A minibinder for a 2Fe-2S ferredoxin-type domain

The starting design is a 65-residue minibinder with three helices, which sits against a patch of its target made almost entirely of loops. The target is a 2Fe-2S ferredoxin-type domain-containing protein from Alteromonadaceae. Nothing here has been measured; both the structures and the effects on binding are computed predictions.

Target sequence: MSQQEGRVIAGGIEVVVDGHHKSILEAYEQAGFTPEFHCREGVCGACRTTLVKGEVEYTQSPLANIPKGQILSCCSKPKGTIEVAELPPFKRKIA

Starting binder sequence: SNSGKITKKKVRDFIKKRPNFRRIFETVRRLLKGGKPSPEVRENMKQFYELAKEVMKELKEEGLL

Here is the predicted structure of the unmutated complex.
Amino acid sequence: MSQQEGRVIAGGIEVVVDGHHKSILEAYEQAGFTPEFHCREGVCGACRTTLVKGEVEYTQSPLANIPKGQILSCCSKPKGTIEVAELPPFKRKIA
Amino acid sequence: SNSGKITKKKVRDFIKKRPNFRRIFETVRRLLKGGKPSPEVRENMKQFYELAKEVMKELKEEGLL
């Protein structure tokens, strides 16, 4: 039973973030995207992305300097549906 | 004033809340030796690394580590 599902939308593409994911970053990885990161812990800022609409909750307080309008995907989850400026590159699979 | 920079107080709170902080510290140390991080990301890691060393020393002196 998927309660507390969140969604991340960019350009008509949707990534579901559910209770099994620790963060948006993990949801990206499960969905086959290749997000950028180094530390996964909110220290470095490599996972930052631009939040266009909506709000996130942080699973732990980040240390990295976060410019206004940006979020750290490695330590946040969407509150409901959010829109970001773009999704990470999608991993190509041979069909 | 506060501009969102990494501070000693923030690092102290981070370390006290994270049972895995030593693993995070070592990961950052390894990444700083490599060339992958961009300049901005590297600067954040350097600030964390230097402050974390100071905070760990202080916490040990206080009997909290």

At the start, binder residues F14 and F48 lie against the hydrophobic target residues V43 and L63, and binder I6 joins them at L63. On helix 3, binder V41, N44 and M45 gather around target C44, with N44 hydrogen bonding to its backbone, while binder E40 forms a salt bridge with target R48. Binder R18 reaches from a loop to form a salt bridge with target E41 and hydrogen bonds to target Q60 and the backbone of E41 and S61. On helix 2, binder I24 rests on target E41 and binder L31 on target H38.

Each step below edits the template, meaning the best design so far. All edits are to the binder.

Step 1. S3M/N44K is predicted to bind more weakly than the starting design, which remains the template. Binder S3, in the N-terminal loop, only grazes target N65, whereas N44 on helix 3 lies against target C44 and hydrogen bonds to its backbone. The edited binder cannot be placed reliably, so its contacts are unknown. A long, charged lysine may be a poor substitute for a short amide that fits against the target's main chain, but its effect cannot be separated from that of S3M.

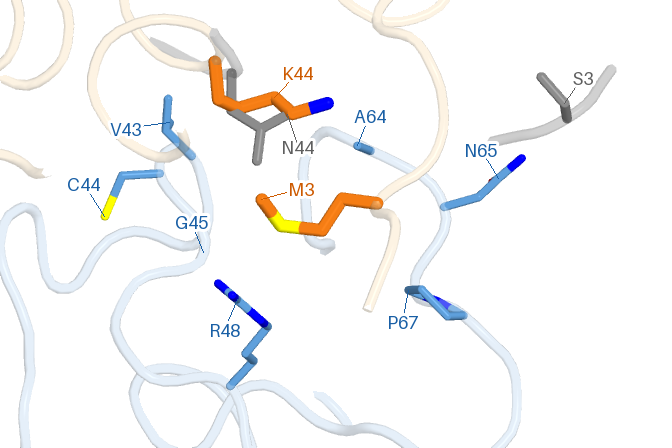
S3M/N44K with target V43, C44, G45, R48, A64, N65 and P67; in the close-ups, old side chains are gray, new ones orange and target residues blue. The close-ups each come from a single predicted structure, whose polar contacts are dashed; the text counts only contacts that most of the models share.

Step 2. T27K/V41A is expected to enhance affinity, and both edits enter the template. On helix 2, T27 has no lasting contact with the target, but K27 lies against target C39, hydrogen bonds to its backbone and forms a salt bridge with target E41. On helix 3, the smaller A41 keeps valine's contact with target C44 and gives up the one with A46. Binder L31 also gains contact with target C39. Lysine has the reach and charge to suit this acidic spot and is a plausible source of the gain, although the alanine may contribute too.

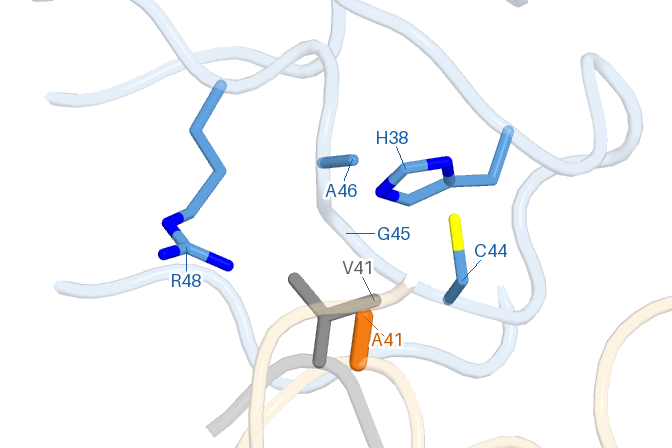
V41A with target H38, C44, G45, A46 and R48.

Step 3. With I24Y/K27L, the design is predicted to bind much more weakly, and the template stands. No dependable bound arrangement emerges. Leucine cannot supply the salt bridge to target E41 or the hydrogen bond to the target C39 backbone that K27 provides, and tyrosine needs more room than I24 takes up against E41. Either edit could upset this part of the interface.

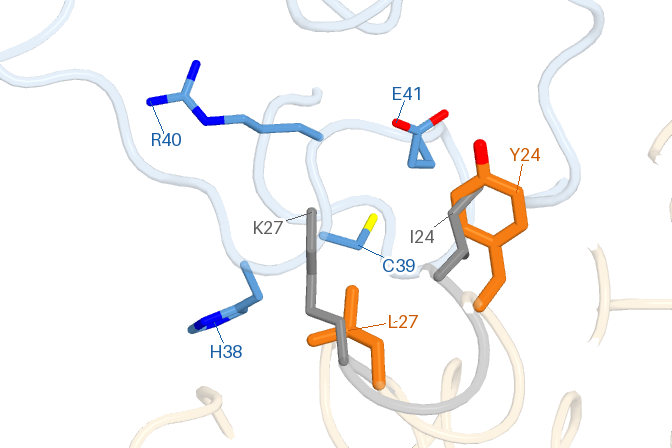
I24Y/K27L beside target H38, C39, R40 and E41.

Step 4. N2P/N20D is predicted to bind more tightly and becomes the template. Binder N2 hydrogen bonds to the backbone of target P62, A64 and I66, while P2 has no persistent partner. Binder N20 is also without a steady partner, and D20 brings a negative charge close to that of target E41. Both loop edits look unfavorable on their face, so the local contacts do not explain the result. Elsewhere, binder P37 now meets target H38, which may reflect a helpful shift in how the binder sits.

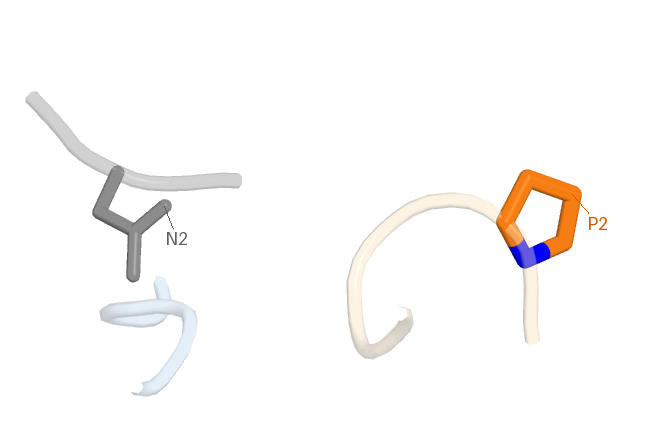
N2P, with the old binder laid onto the new pose and no target residue near enough to draw.

Step 5. A large reduction in affinity is expected from L31V/N44M, and neither edit is kept. L31 on helix 2 lies against target H38 and C39, but the shorter valine only brushes H38. M44 still touches target C44, though without the hydrogen bond that asparagine makes to its backbone. The loss could come from the reduced reach at position 31, the missing polar group at position 44, or both.

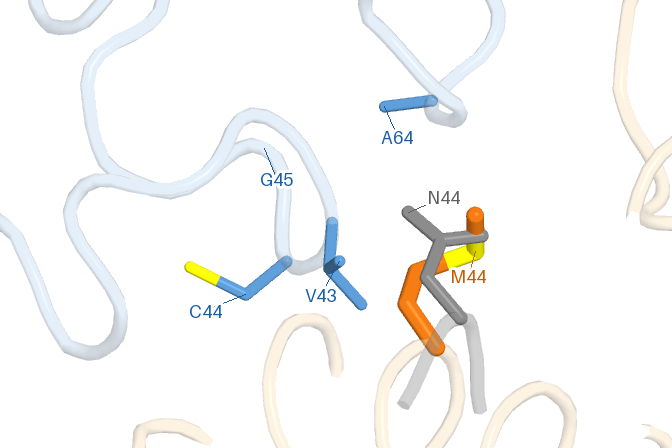
N44M with target V43, C44, G45 and A64.

Step 6. L31A/N44Y is predicted to bind far more weakly, leaving the template as it is. The position of this binder on the target is too uncertain to assign contacts. Alanine removes most of the side chain that reaches target H38 and C39, and tyrosine puts a large ring where a small amide meets the target C44 backbone. This agrees with step 5, but again the effects of the two positions cannot be told apart.

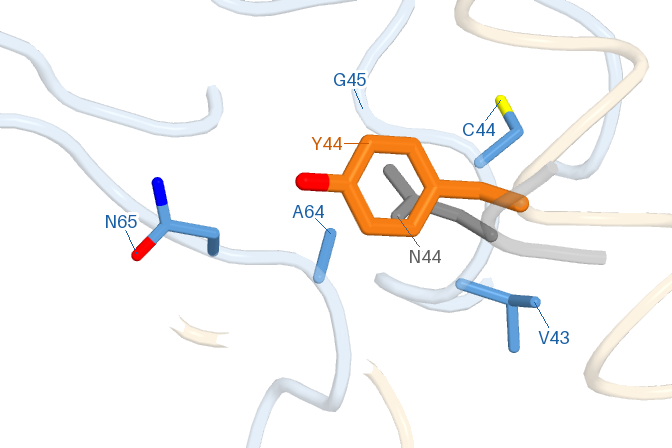
N44Y with target V43, C44, G45, A64 and N65.

Step 7. E61R leaves predicted affinity about the same and is not carried forward. Position 61 lies toward the end of helix 3, and neither glutamate nor arginine has a steady contact with the target there. That probably explains why even a charge reversal matters so little.

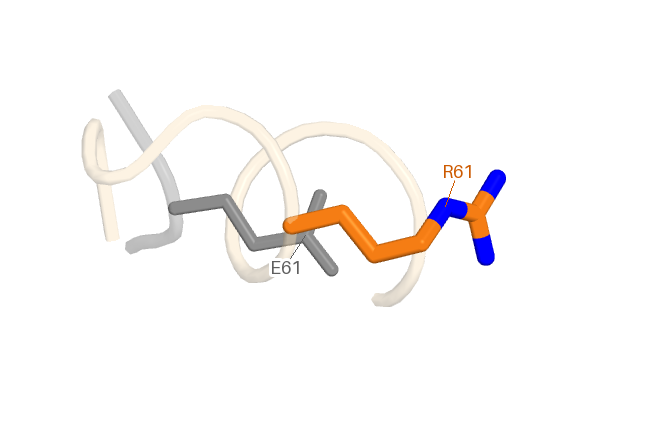
E61R, with no target residue close enough to draw.

Step 8. No appreciable change in affinity is expected from K36R, so the template keeps its lysine. This loop residue only skims target H38, and arginine does likewise. The edit preserves the positive charge, and the larger end group finds no new partner.

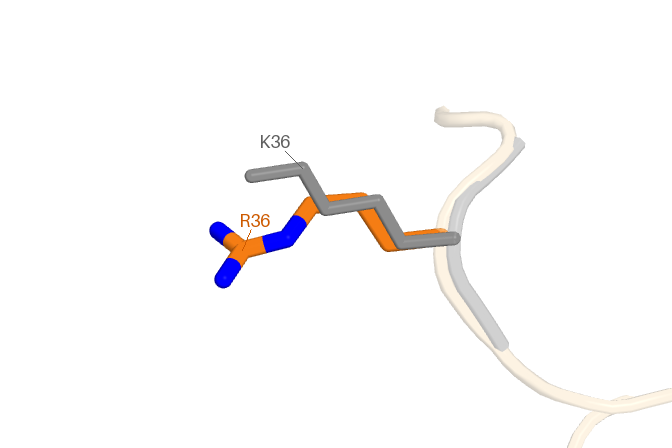
K36R, with no target residue within drawing range.

Step 9. F14S is predicted to bind about as tightly as the template and is not adopted. On helix 1, the F14 ring covers target V43 and L63, while serine retains only the contact with L63. Meanwhile the binder's N-terminus settles onto the target: P2 meets target Y58 and P62, and G4 forms a main-chain hydrogen bond with target I66. These gains may offset the lost hydrophobic contact, so the result need not mean that the ring contributes nothing.

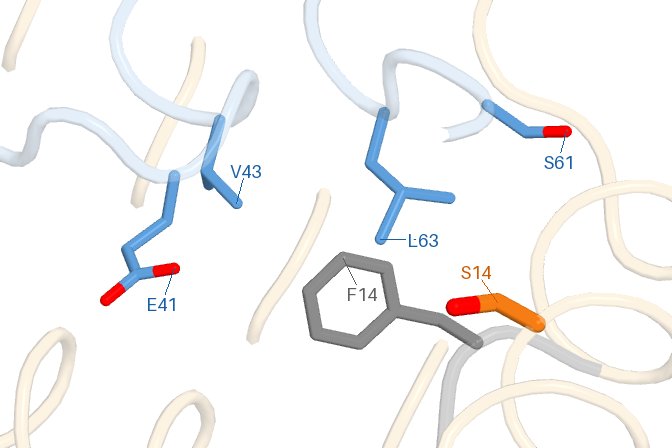
F14S with target E41, V43, S61 and L63.

Step 10. A41E is expected to reduce affinity, and alanine stays in the template. The new glutamate on helix 3 keeps the contact with target C44, reaches target A46 and hydrogen bonds to target H38. It also places its negative charge near target E36. Repulsion, perhaps with the cost of stripping water from a carboxylate, seems to outweigh the added contacts.

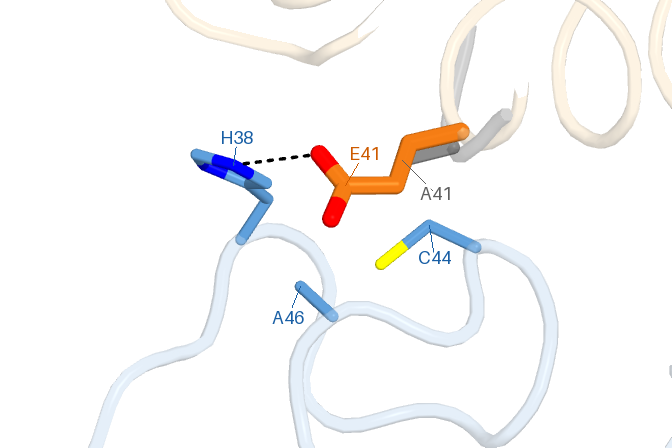
Binder edit A41E with target H38, C44 and A46.

Step 11. The design carrying K27R/A41M is predicted to bind much more weakly and is set aside. It has no reliable placement on the target. Arginine keeps the positive charge, but its broad, flat end may not fit where lysine engages target C39 and E41. Methionine may equally be too large for the space that alanine fills against target C44, and the blame cannot be assigned to either alone.

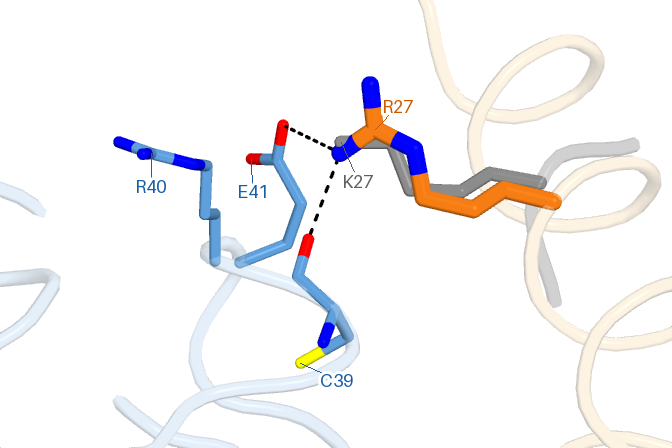
K27R beside target C39, R40 and E41.

Step 12. P37L is expected to enhance affinity and joins the template. In the loop between helices 2 and 3, both proline and leucine lie against target H38, and with leucine present binder L31 loses its own contact with that histidine. Leucine may cover the ring better, or removing proline may let the loop relax. The gain belongs to this edit, though the contacts do not settle why.

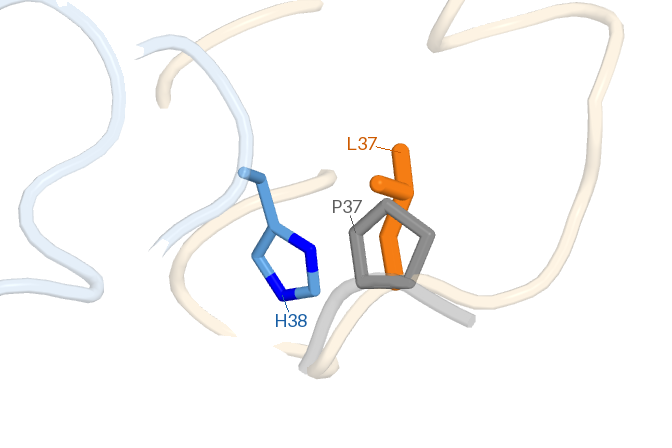
P37L next to target H38.

Step 13. With I24V, predicted affinity is essentially unchanged, and the template retains isoleucine. Valine rests on target E41 just as isoleucine does. Elsewhere, binder A41 gains contact with target H38 and binder F14 loses contact with target V43. This helix 2 position appears to tolerate a slightly smaller side chain with the same branching at the beta carbon.

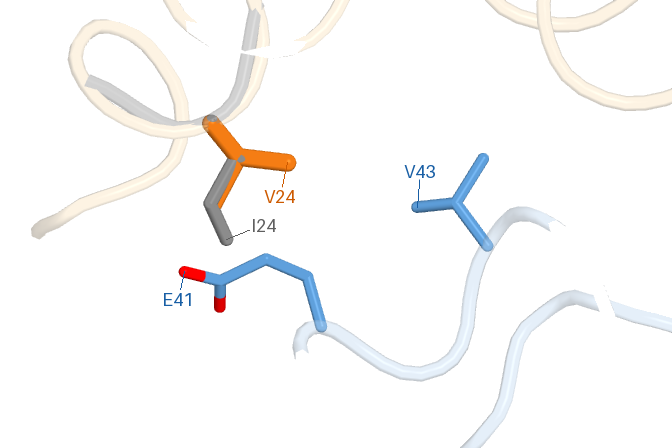
I24V with target E41 and V43.

Step 14. K10M/I24L is expected to reduce affinity sharply, and both edits are dropped. On helix 1, lysine and methionine alike make only glancing contact with target L63. L24 keeps the contact with target E41 and extends to V43, while binder R18 no longer lies against target Q60. Since valine is tolerated at position 24, leucine's different branching may disturb the fit nearby. The removal of the charge at position 10 could also matter, and the modest contact changes do not fully account for so large a loss.

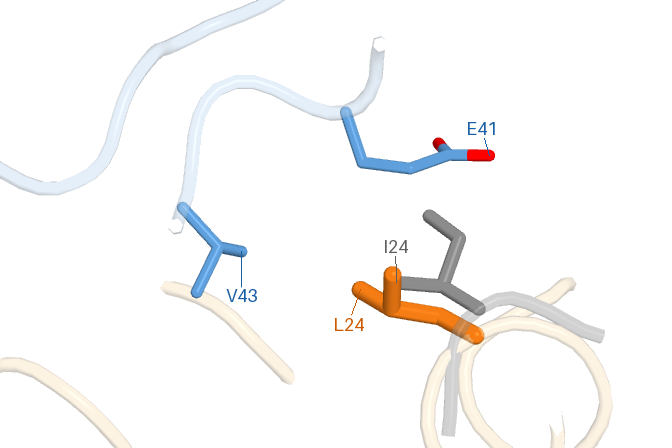
I24L with target E41 and V43.

Step 15. E61R, now made on the template containing L37, is again predicted to leave affinity much as it is and is not kept. Neither side chain engages the target in a sustained way, in agreement with step 7.

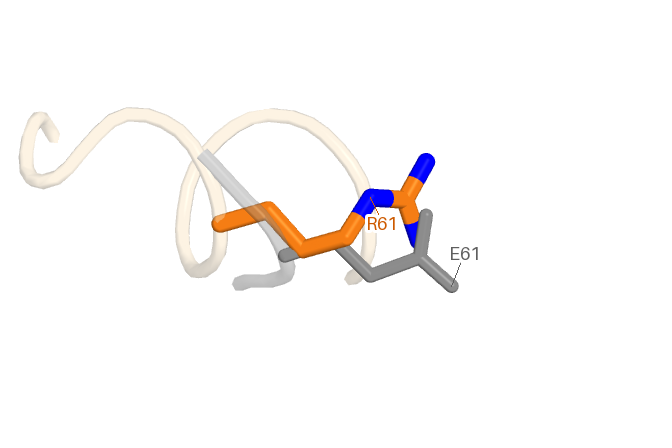
E61R, with no target residue near enough to be shown.

Step 16. L51H is predicted to bind more tightly and is taken into the template. Neither leucine nor histidine at this helix 3 position holds a contact with the target, so the interface offers no direct explanation. An indirect effect on how the binder's helices sit together is possible.

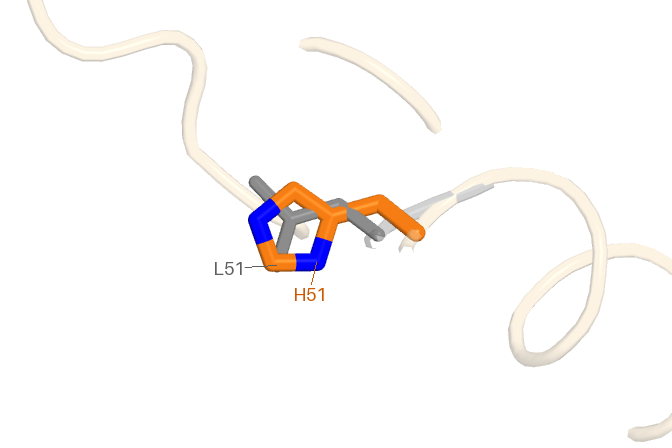
L51H, with no target residue close enough to appear.

Step 17. Enhanced affinity is expected from S38H/R42E, and both edits are kept. Binder S38, in the loop before helix 3, hydrogen bonds through its backbone to target H38. The new binder histidine preserves that bond and adds one to target E36, and binder L31 regains contact with target H38. Position 42 on helix 3 has no steady partner as either arginine or glutamate. The bond to E36 is the most visible candidate for the gain, but the charge reversal is not tested separately.

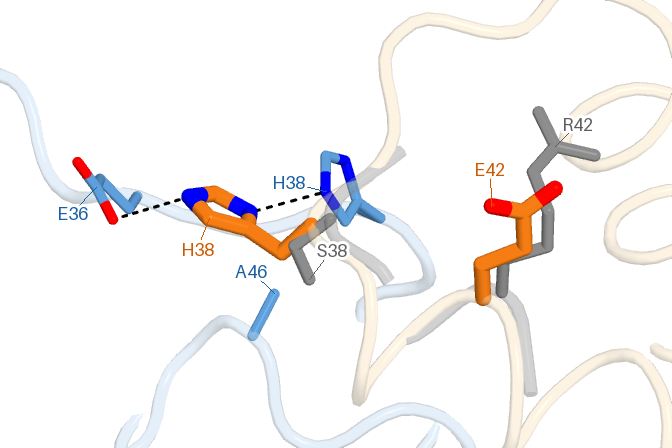
Binder edits S38H/R42E with target E36, H38 and A46.

The template after step 17 is the best design overall. It carries N2P/N20D/T27K/P37L/S38H/V41A/R42E/L51H, is predicted to bind much more tightly than the starting design, and has a confidently modelled interface.

Final binder sequence: SPSGKITKKKVRDFIKKRPDFRRIFEKVRRLLKGGKLHPEAEENMKQFYEHAKEVMKELKEEGLL

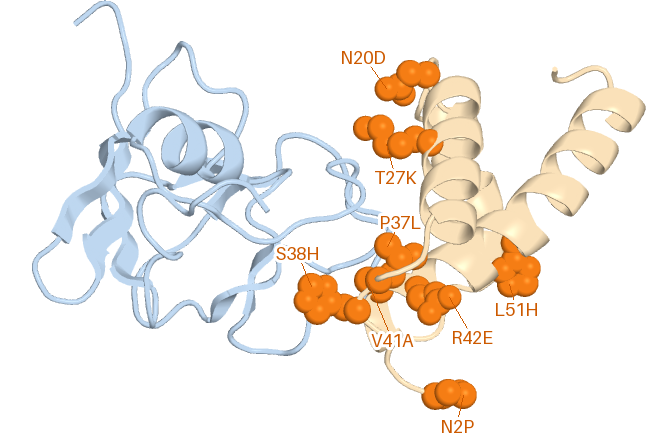
The whole final complex, with the target in pale blue, the binder in pale orange and side chains that differ from the start as orange spheres.

The predictions favor a binder that surrounds target E41 with positive charge and offers hydrogen bonds to the exposed backbone of its loop. In the final design, binder R18, R23 and K27 form salt bridges with E41, while R18, K27 and N44 bond to the backbone of target E41, C39 and C44, respectively. Every design that replaces K27 or N44 fares worse, although each also carries a second edit. Isoleucine or valine suits binder position 24, against target E41. Alanine suits binder position 41, which shares target C44 with binder N44 and M45.

Around target H38, the favored design has leucines at binder positions 31 and 37, with a histidine at binder position 38 bonding to target E36. Binder E40 supplies a negative partner for target R48. The hydrophobic patch of target V43 and L63 is covered by binder I6, V11, F14 and F48, though serine is tolerated at position 14. Histidine at binder position 51 is favored for reasons the contacts do not show.

The predictions argue most directly against an acidic side chain at binder position 41, close to target E36. Paired edits also suggest avoiding a shorter side chain at binder position 31, leucine or tyrosine at 24, and added bulk at 41 or 44. Even conservative swaps deserve caution beside the target loop from C39 to C44, whereas arginine at the outlying binder positions 36 and 61 makes little predicted difference.